# Nanobody design against a VVA1548 family protein

Our target was a CRISPR-associated protein of the VVA1548 family, from Pseudomonadota.

Target sequence: MTLWLVTRHAGALEWLARRGLQGGRIVPHLDPAWIQAGDRVVGTLPVQLVAAVCARGARYEHLSVMLPAELRGRELSADTLERHGARLEPYYAERIAAVRR

Starting nanobody, numbered sequentially along the chain: QVQLVESGGGLVQAGGSLRLSCAVSGRTVSTFHMGWFRQAPGKEREFVAGITRRSDFTYVADSAKGRFTISRDNAKNSVYLQMDSLKPEDTALYYCAAGDRVRIGPVTSPEFYEYWGQGTQVTVSS

The two are predicted to dock like this:
Amino acid sequence: MTLWLVTRHAGALEWLARRGLQGGRIVPHLDPAWIQAGDRVVGTLPVQLVAAVCARGARYEHLSVMLPAELRGRELSADTLERHGARLEPYYAERIAAVRR
Amino acid sequence: QVQLVESGGGLVQAGGSLRLSCAVSGRTVSTFHMGWFRQAPGKEREFVAGITRRSDFTYVADSAKGRFTISRDNAKNSVYLQMDSLKPEDTALYYCAAGDRVRIGPVTSPEFYEYWGQGTQVTVSS
């Protein structure tokens, strides 16, 4: 079972390490083909990748934080993330299957 | 027509075990995300454990990690919560929940689930 930490940001990695999530594979982008059932994926994935992760039988945890607009898109320290309520939320997503009409 | 019926609650001494059952009628259990929630008097309903329909992957709240296990039995159309190493803090009314309408959301949120049982009481004495 592989832990995937999907982020480029050093502050996010430090924040995760403070919560005991160290080691594993750190990647800037996730290829869903890498994911096996029982894997754990942590990041801020777009919804279609969350759905792909869940479809492969892996657990997704979203790094949720409530940032004011002036901080969005910036690389933030672990302390700043913590100050703004960063937390891990287990999320599920699935594609809506095409239906025949 | 979908109904969830919990059973298996009771009084148990600290350190003991209980197995809760949730019988699902009206639809096949495998078509649902299933969850267990609990509510102590004066507190909000809190997530305990869940299992998603696509992956059989389970989620367990930090307060129950290593002690509780959720499982699904498709032949009996049921979901179980095995509770080991029980503590007085586990005393609560335990609810089974089922969901199939929410396509994206946190699995720990009550709003992820559309159907709820009436609950079964678990009381853990010291």

All the structures and binding outcomes here were predicted by computation, and none was measured.

## Step 1: S55A/P106I

Here S55A/P106I raised predicted binding. In the binder's CDR3, Pro106 had rested against target Tyr91, and Ile106 reached target Glu89 and Pro90 as well. In CDR2, Ala55 kept serine's contact with target Gly57. Isoleucine's broader reach may have helped, though the substitutions were not tested apart. Both went into the working design, our best sequence so far.

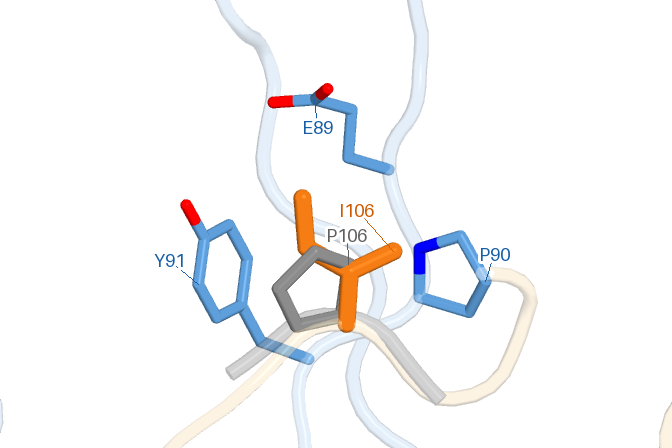
P106I beside target Glu89, Pro90 and Tyr91, with the old side chain gray, the new one orange and target residues blue. Here and below, any dashes link polar atoms that lie close in one sampled model; some don't hold up in repeat predictions, and the text doesn't count them.

## Step 2: T52M/F57V/D100A/R103I

T52M/F57V/D100A/R103I — predicted call: better. Binder Met52 stayed on target Tyr92, Val57 added target Cys54 to phenylalanine's contacts, and position 100 remained off the interface. Ile103 gave up a salt bridge to target Glu94 but kept the backbone hydrogen bond to it and still lay against target Ile96, a natural hydrophobic partner. Binder Arg54 and Tyr59 also gained hydrogen bonds to the target backbone. All four substitutions were carried forward.

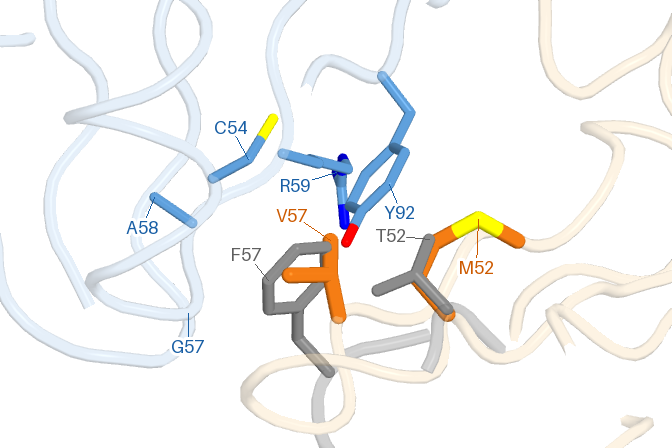
F57V and T52M near target Cys54, Gly57, Arg59 and Tyr92, with the old binder laid onto the new pose.

## Step 3: T58N/Y59F/I103V/I106L

What T58N/Y59F/I103V/I106L did, basically, was reduce predicted binding. Lacking a hydroxyl, binder Phe59 lost the hydrogen bond to the backbone of target Tyr91. The other substituted positions largely kept their contacts. Meanwhile binder Arg54, itself unchanged, lost its salt bridge to target Glu94 and its hydrogen bond to target Arg95, so several explanations were possible. The working design stayed as it was.

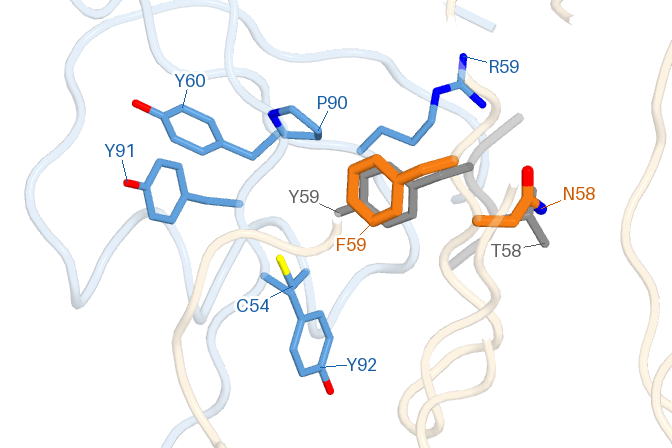
Y59F and T58N with target Arg59, Pro90 and Tyr91.

## Step 4: T31D/F32P/Y59H/I104L

Predicted binding with T31D/F32P/Y59H/I104L improved. Binder His59 kept its contact with target Arg59 but let go of target Pro90 and the Tyr91 backbone, so that hydrogen bond was apparently dispensable. Leu104 met target Val47 and Ala93, as isoleucine had, and Val107 gained packing against target Pro90. Binder positions 31 and 32 made no steady contact before or after. The contacts did not really explain the gain, but all four substitutions joined the working design.

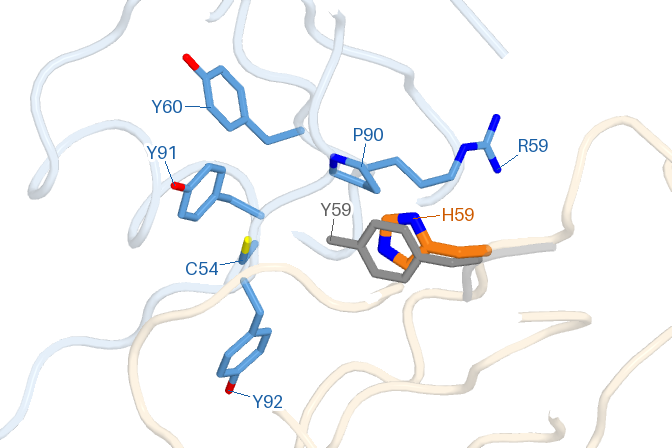
Y59H with target Arg59, Pro90 and Tyr91.

## Step 5: M52V/R54Y/H59Q/V107I

Here M52V/R54Y/H59Q/V107I lowered predicted binding sharply. The variant could not be placed reliably on the target, leaving only the old contacts to reason from. Binder Arg54 had paired with target Glu94, and tyrosine could not supply that charge. Met52 and Val107 had both touched target Tyr92, so packing may have suffered too. Nothing was kept.

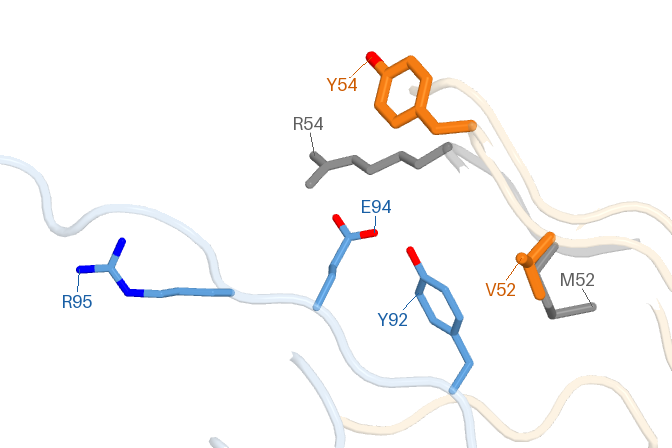
R54Y and M52V near target Tyr92 and Glu94, with the variant laid onto the earlier pose.

## Step 6: H59L/V102M

H59L/V102M — predicted call: much worse. Binder Leu59 touched target Pro90 as well as Arg59, while Met102 lost valine's glancing contact with target Tyr92. Elsewhere, the salt bridge from binder Arg54 to target Glu94 disappeared, as in step 3. That loss may have outweighed the extra packing, and the pair was dropped.

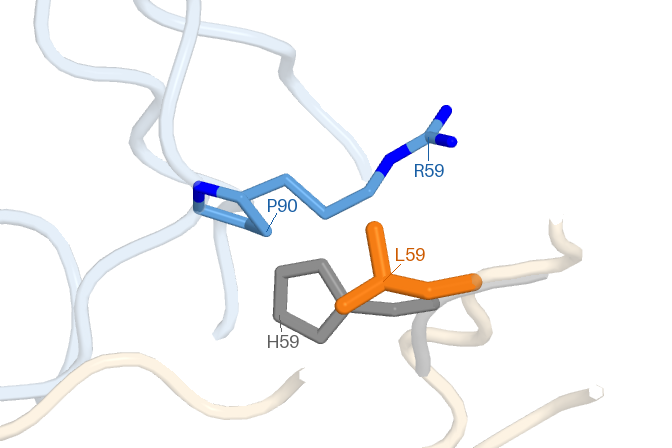
H59L beside target Arg59 and Pro90.

## Step 7: R54E/I106L/V107P/F112Y

What R54E/I106L/V107P/F112Y did was cut predicted binding severely. No trustworthy complex emerged, but chemistry suggested two problems. Binder Glu54 put a negative charge where arginine had faced the negative target Glu94. And proline has no backbone NH, which threatened the hydrogen bond between binder position 107 and target Pro90. The variant was set aside.

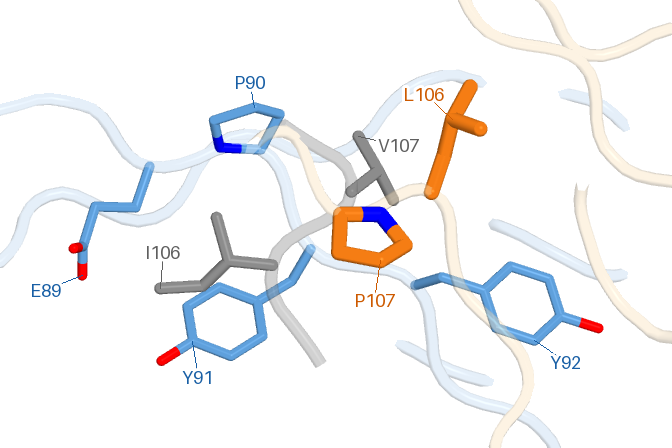
I106L and V107P along target Glu89 to Tyr92, with the variant laid onto the earlier pose.

## Step 8: H33Y/V57M/L104I/F112Y

Modelled binding with H33Y/V57M/L104I/F112Y worsened greatly. Binder Met57 traded target Gly57 and Ala58 for Gly38, and Ile104 added target Tyr91. Binder Tyr33 still met target Tyr92, but Tyr112 only grazed it. Both binder Arg53 and Arg54 lost their salt bridges to target Glu94, perhaps because the larger side chains shifted the fit. None of this was carried forward.

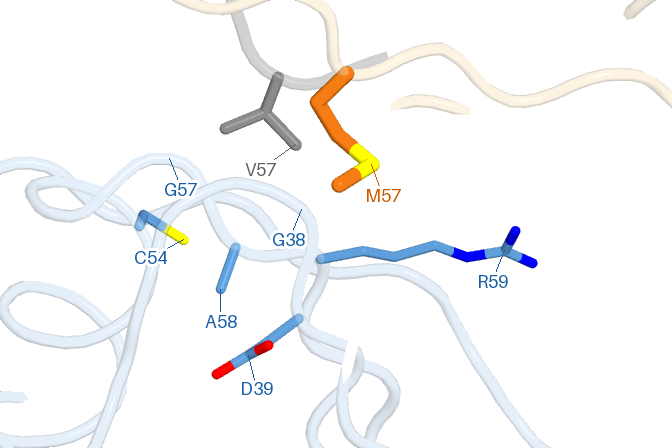
V57M among target Gly38, Gly57, Ala58 and Arg59.

## Step 9: H59Y/I103R/I106P/V107I

Here H59Y/I103R/I106P/V107I lowered computed binding by a wide margin. Three of these substitutions restored starting residues. Binder Arg103 regained its salt bridge to target Glu94, and Tyr59 hydrogen-bonded to the backbone of target Tyr60. However, Pro106 lost target Glu89, and Ile107 lost target Tyr92. The added polar contacts seemingly could not make up for thinner CDR3 packing, and the working design stood.

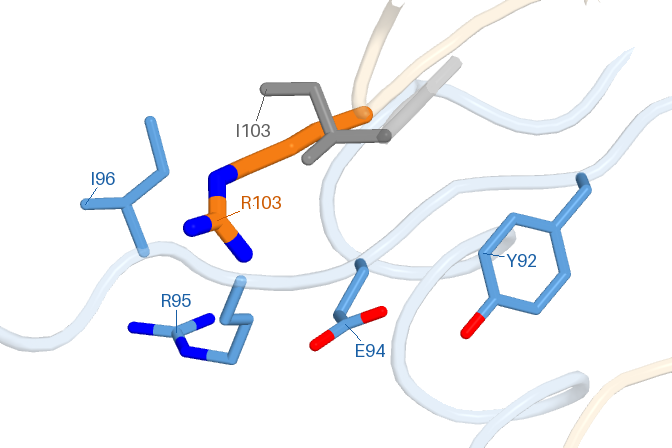
I103R with target Tyr92, Glu94 and Ile96.

## Step 10: H33Q/G105R/I106M/V107I

H33Q/G105R/I106M/V107I — predicted call: far worse. The binding geometry was too uncertain to read. In the working design, Gly105 had made a backbone hydrogen bond with target Tyr92, in the middle of a CDR3 stretch running along the target's strand. An arginine there may have been too bulky, though any of the other substitutions could have contributed. All were discarded.

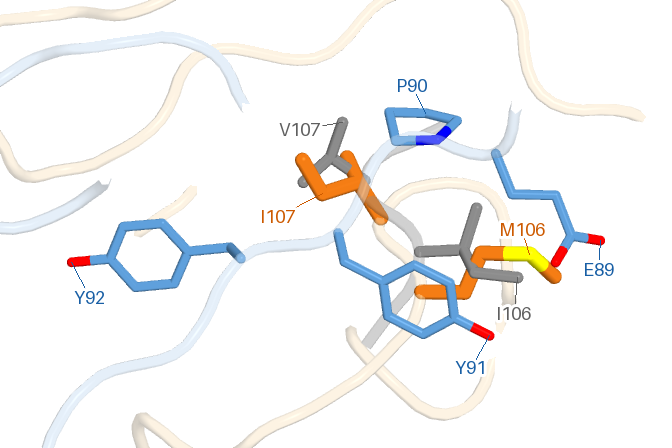
V107I and I106M with target Glu89, Pro90, Tyr91 and Tyr92.

## Step 11: R53S/R54S

What R53S/R54S did, basically, was weaken predicted binding a great deal. Both binder arginines had formed salt bridges with target Glu94. The short, neutral serines reached only target Tyr92, and Ser53 hardly did that. With nothing else substituted, this was direct evidence that the pair mattered, probably through its charge and reach. The arginines stayed.

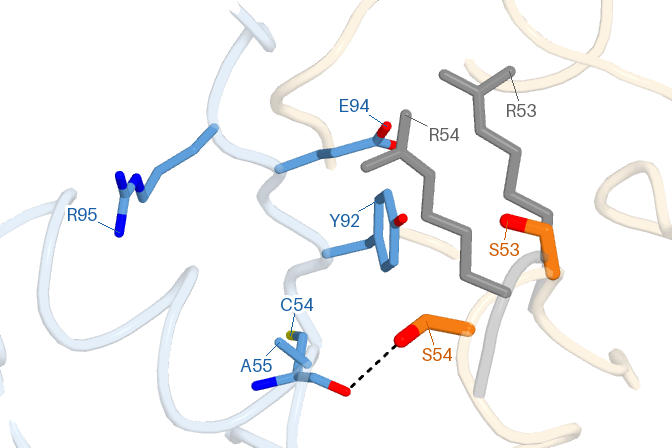
R54S and R53S with target Tyr92, Glu94 and Arg95.

## Step 12: V57P/I103L/G105R/F112I

Expected binding with V57P/I103L/G105R/F112I fell steeply. There was no dependable structure to show why. Binder Gly105 had again become arginine, proline may have strained CDR2, and Ile112 removed an aromatic ring that had leaned on target Tyr92. The working design was unchanged.

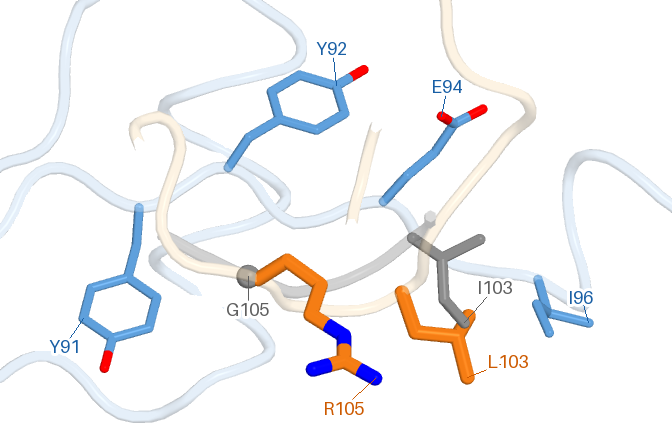
I103L and G105R with target Tyr91, Tyr92, Glu94 and Ile96.

## Step 13: R53H/T108S

Here R53H/T108S lowered predicted binding heavily. Binder His53 made hydrogen bonds to target Tyr92 and Glu94 in place of arginine's salt bridge, while Ser108 kept threonine's contact with target Pro90. Histidine is mostly neutral, so the lost charge seemed the likelier cause, though threonine's methyl group may also have mattered. Neither substitution was kept.

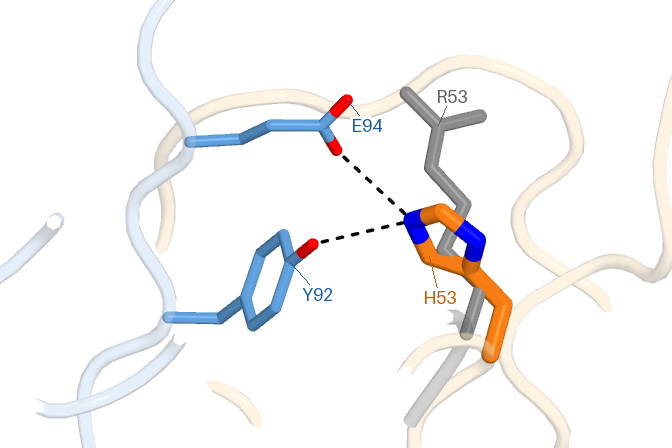
R53H beside target Tyr92 and Glu94.

## Step 14: R53F/H59S

R53F/H59S — predicted call: much worse. The nanobody found no convincing position on the target. Binder Phe53 could not form a salt bridge with target Glu94, and Ser59 offered less surface than histidine to lay against target Arg59. Either could have hurt, and both were left behind.

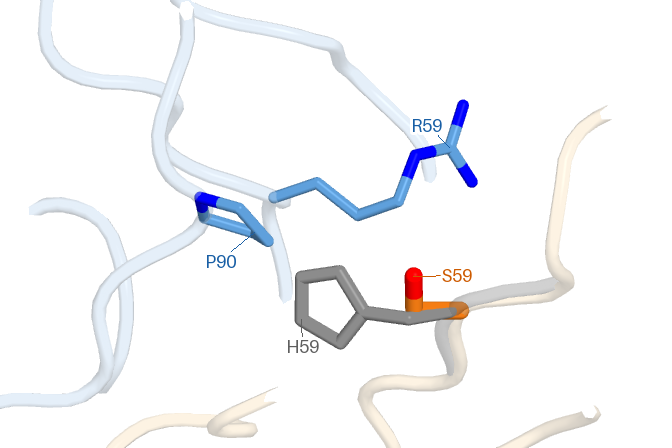
H59S near target Arg59 and Pro90, with the variant laid onto the earlier pose.

## Step 15: I103R/G105V/I106P/V107M

What I103R/G105V/I106P/V107M did was reduce modelled binding drastically. Binder positions 103 and 105 lost their backbone hydrogen bonds to target Glu94 and Tyr92, and Leu104 came away from target Ala93. Met107 kept its backbone bond to target Pro90 but lost valine's packing. Since the backbone pairing had survived binder Arg103 and Pro106 in step 9, Val105 or Met107 more likely disrupted it. The variant was dropped.

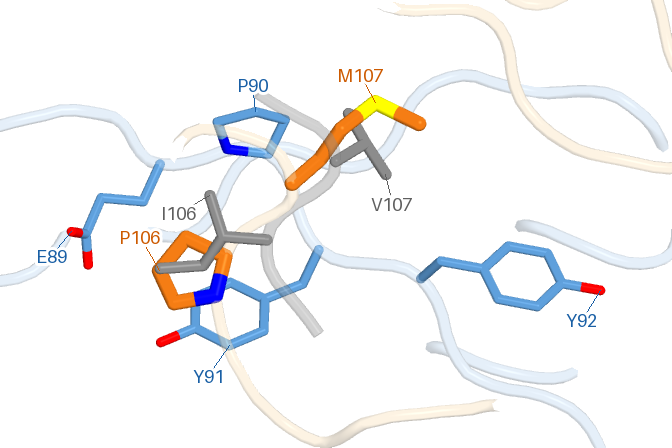
V107M and I106P along target Glu89 to Tyr92.

## Step 16: H33E/R53K/R54W/I106Y

Predicted binding with H33E/R53K/R54W/I106Y worsened severely. The modelled complex was unreliable, so any explanation was tentative. Binder Lys53 preserved a positive charge, but Trp54 removed one facing target Glu94, and Glu33 put an acid where histidine had touched target Tyr92. Tyr106 also added bulk to CDR3. None was adopted.

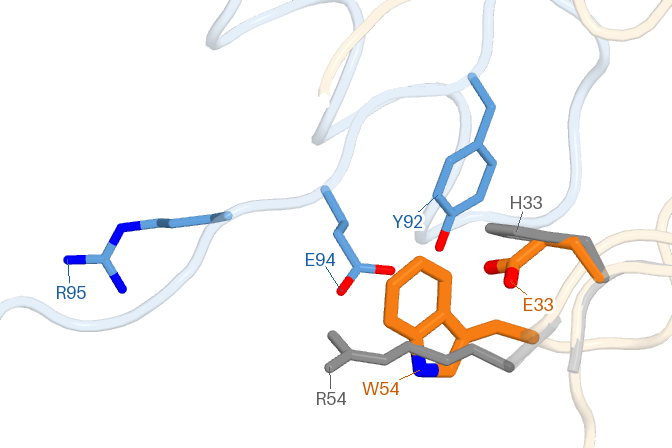
R54W and H33E near target Tyr92 and Glu94, with the variant laid onto the earlier pose.

## Step 17: L104F/T108I

Here L104F/T108I lowered expected binding sharply. Again, no credible arrangement was found. Binder Leu104 had nestled against target Val47 and Ala93, where a rigid ring may not have fitted. Ile108 also replaced a small polar side chain beside target Pro90. The two effects could not be separated, and the working design stood.

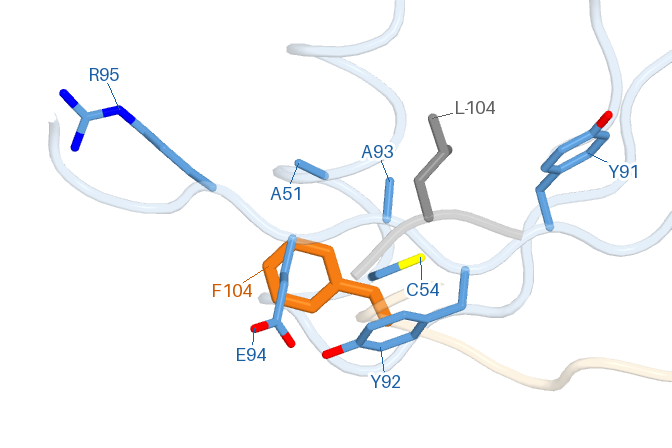
L104F near target Ala51, Tyr91 and Ala93, with the variant laid onto the earlier pose.

## Step 18: R54D/I106L

R54D/I106L — predicted call: far worse. Binder Asp54 lost the salt bridge to target Glu94, instead touching target Cys54 and hydrogen-bonding to target Tyr92. Binder Met52 and Val107 both lost their hold on that tyrosine. Leu106 kept isoleucine's partners, which made the charge reversal the more plausible cause. The pair was not kept.

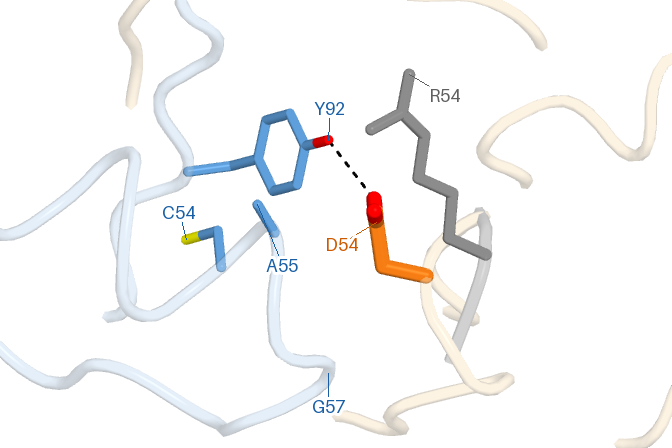
R54D near target Cys54 and Tyr92, with the old binder laid onto the new pose.

## The resulting design

The best design was the one from step 4, with predicted binding far better than the start and a confidently modelled interface. It carried T31D/F32P/T52M/S55A/F57V/Y59H/D100A/R103I/I104L/P106I.

Final sequence: QVQLVESGGGLVQAGGSLRLSCAVSGRTVSDPHMGWFRQAPGKEREFVAGIMRRADVTHVADSAKGRFTISRDNAKNSVYLQMDSLKPEDTALYYCAAGARVILGIVTSPEFYEYWGQGTQVTVSS

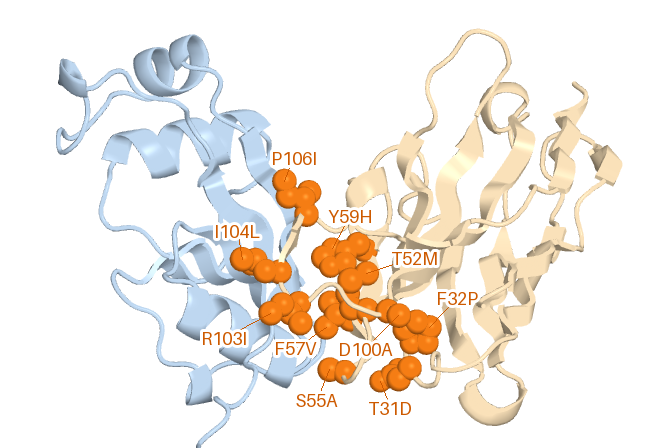
The whole final complex, with the target pale blue, the binder pale orange and side chains that differ from the start as orange spheres.

## What this target wanted from a binder

First, the predictions favored a CDR3 lying along the target's strand, with binder positions 103, 105 and 107 making backbone hydrogen bonds to target Glu94, Tyr92 and Pro90, respectively. The preferred stretch had glycine at 105, flanked by aliphatic side chains: Ile103 on target Ile96, Leu104 on target Val47 and Ala93, Ile106 on target Glu89 and Tyr91, and Val107 on target Pro90 and Tyr92.

Second, they favored long, positive side chains facing target Glu94, supplied by binder Arg53 and Arg54. A further salt bridge from position 103 was not needed.

Third, the favored design surrounded target Tyr92 with binder His33, Met52 and Phe112, and set Thr108 against target Pro90. A compact binder Val57 covered target Gly57 to Arg59, with binder His59 alongside.

The predictions argued against replacing either CDR2 arginine, or making substitutions elsewhere that broke their salt bridges. Every variant that replaced binder His33, Gly105, Val107, Thr108 or Phe112 also fared far worse. Because substitutions always came in groups, these preferences remained inferences, best supported for the arginine pair.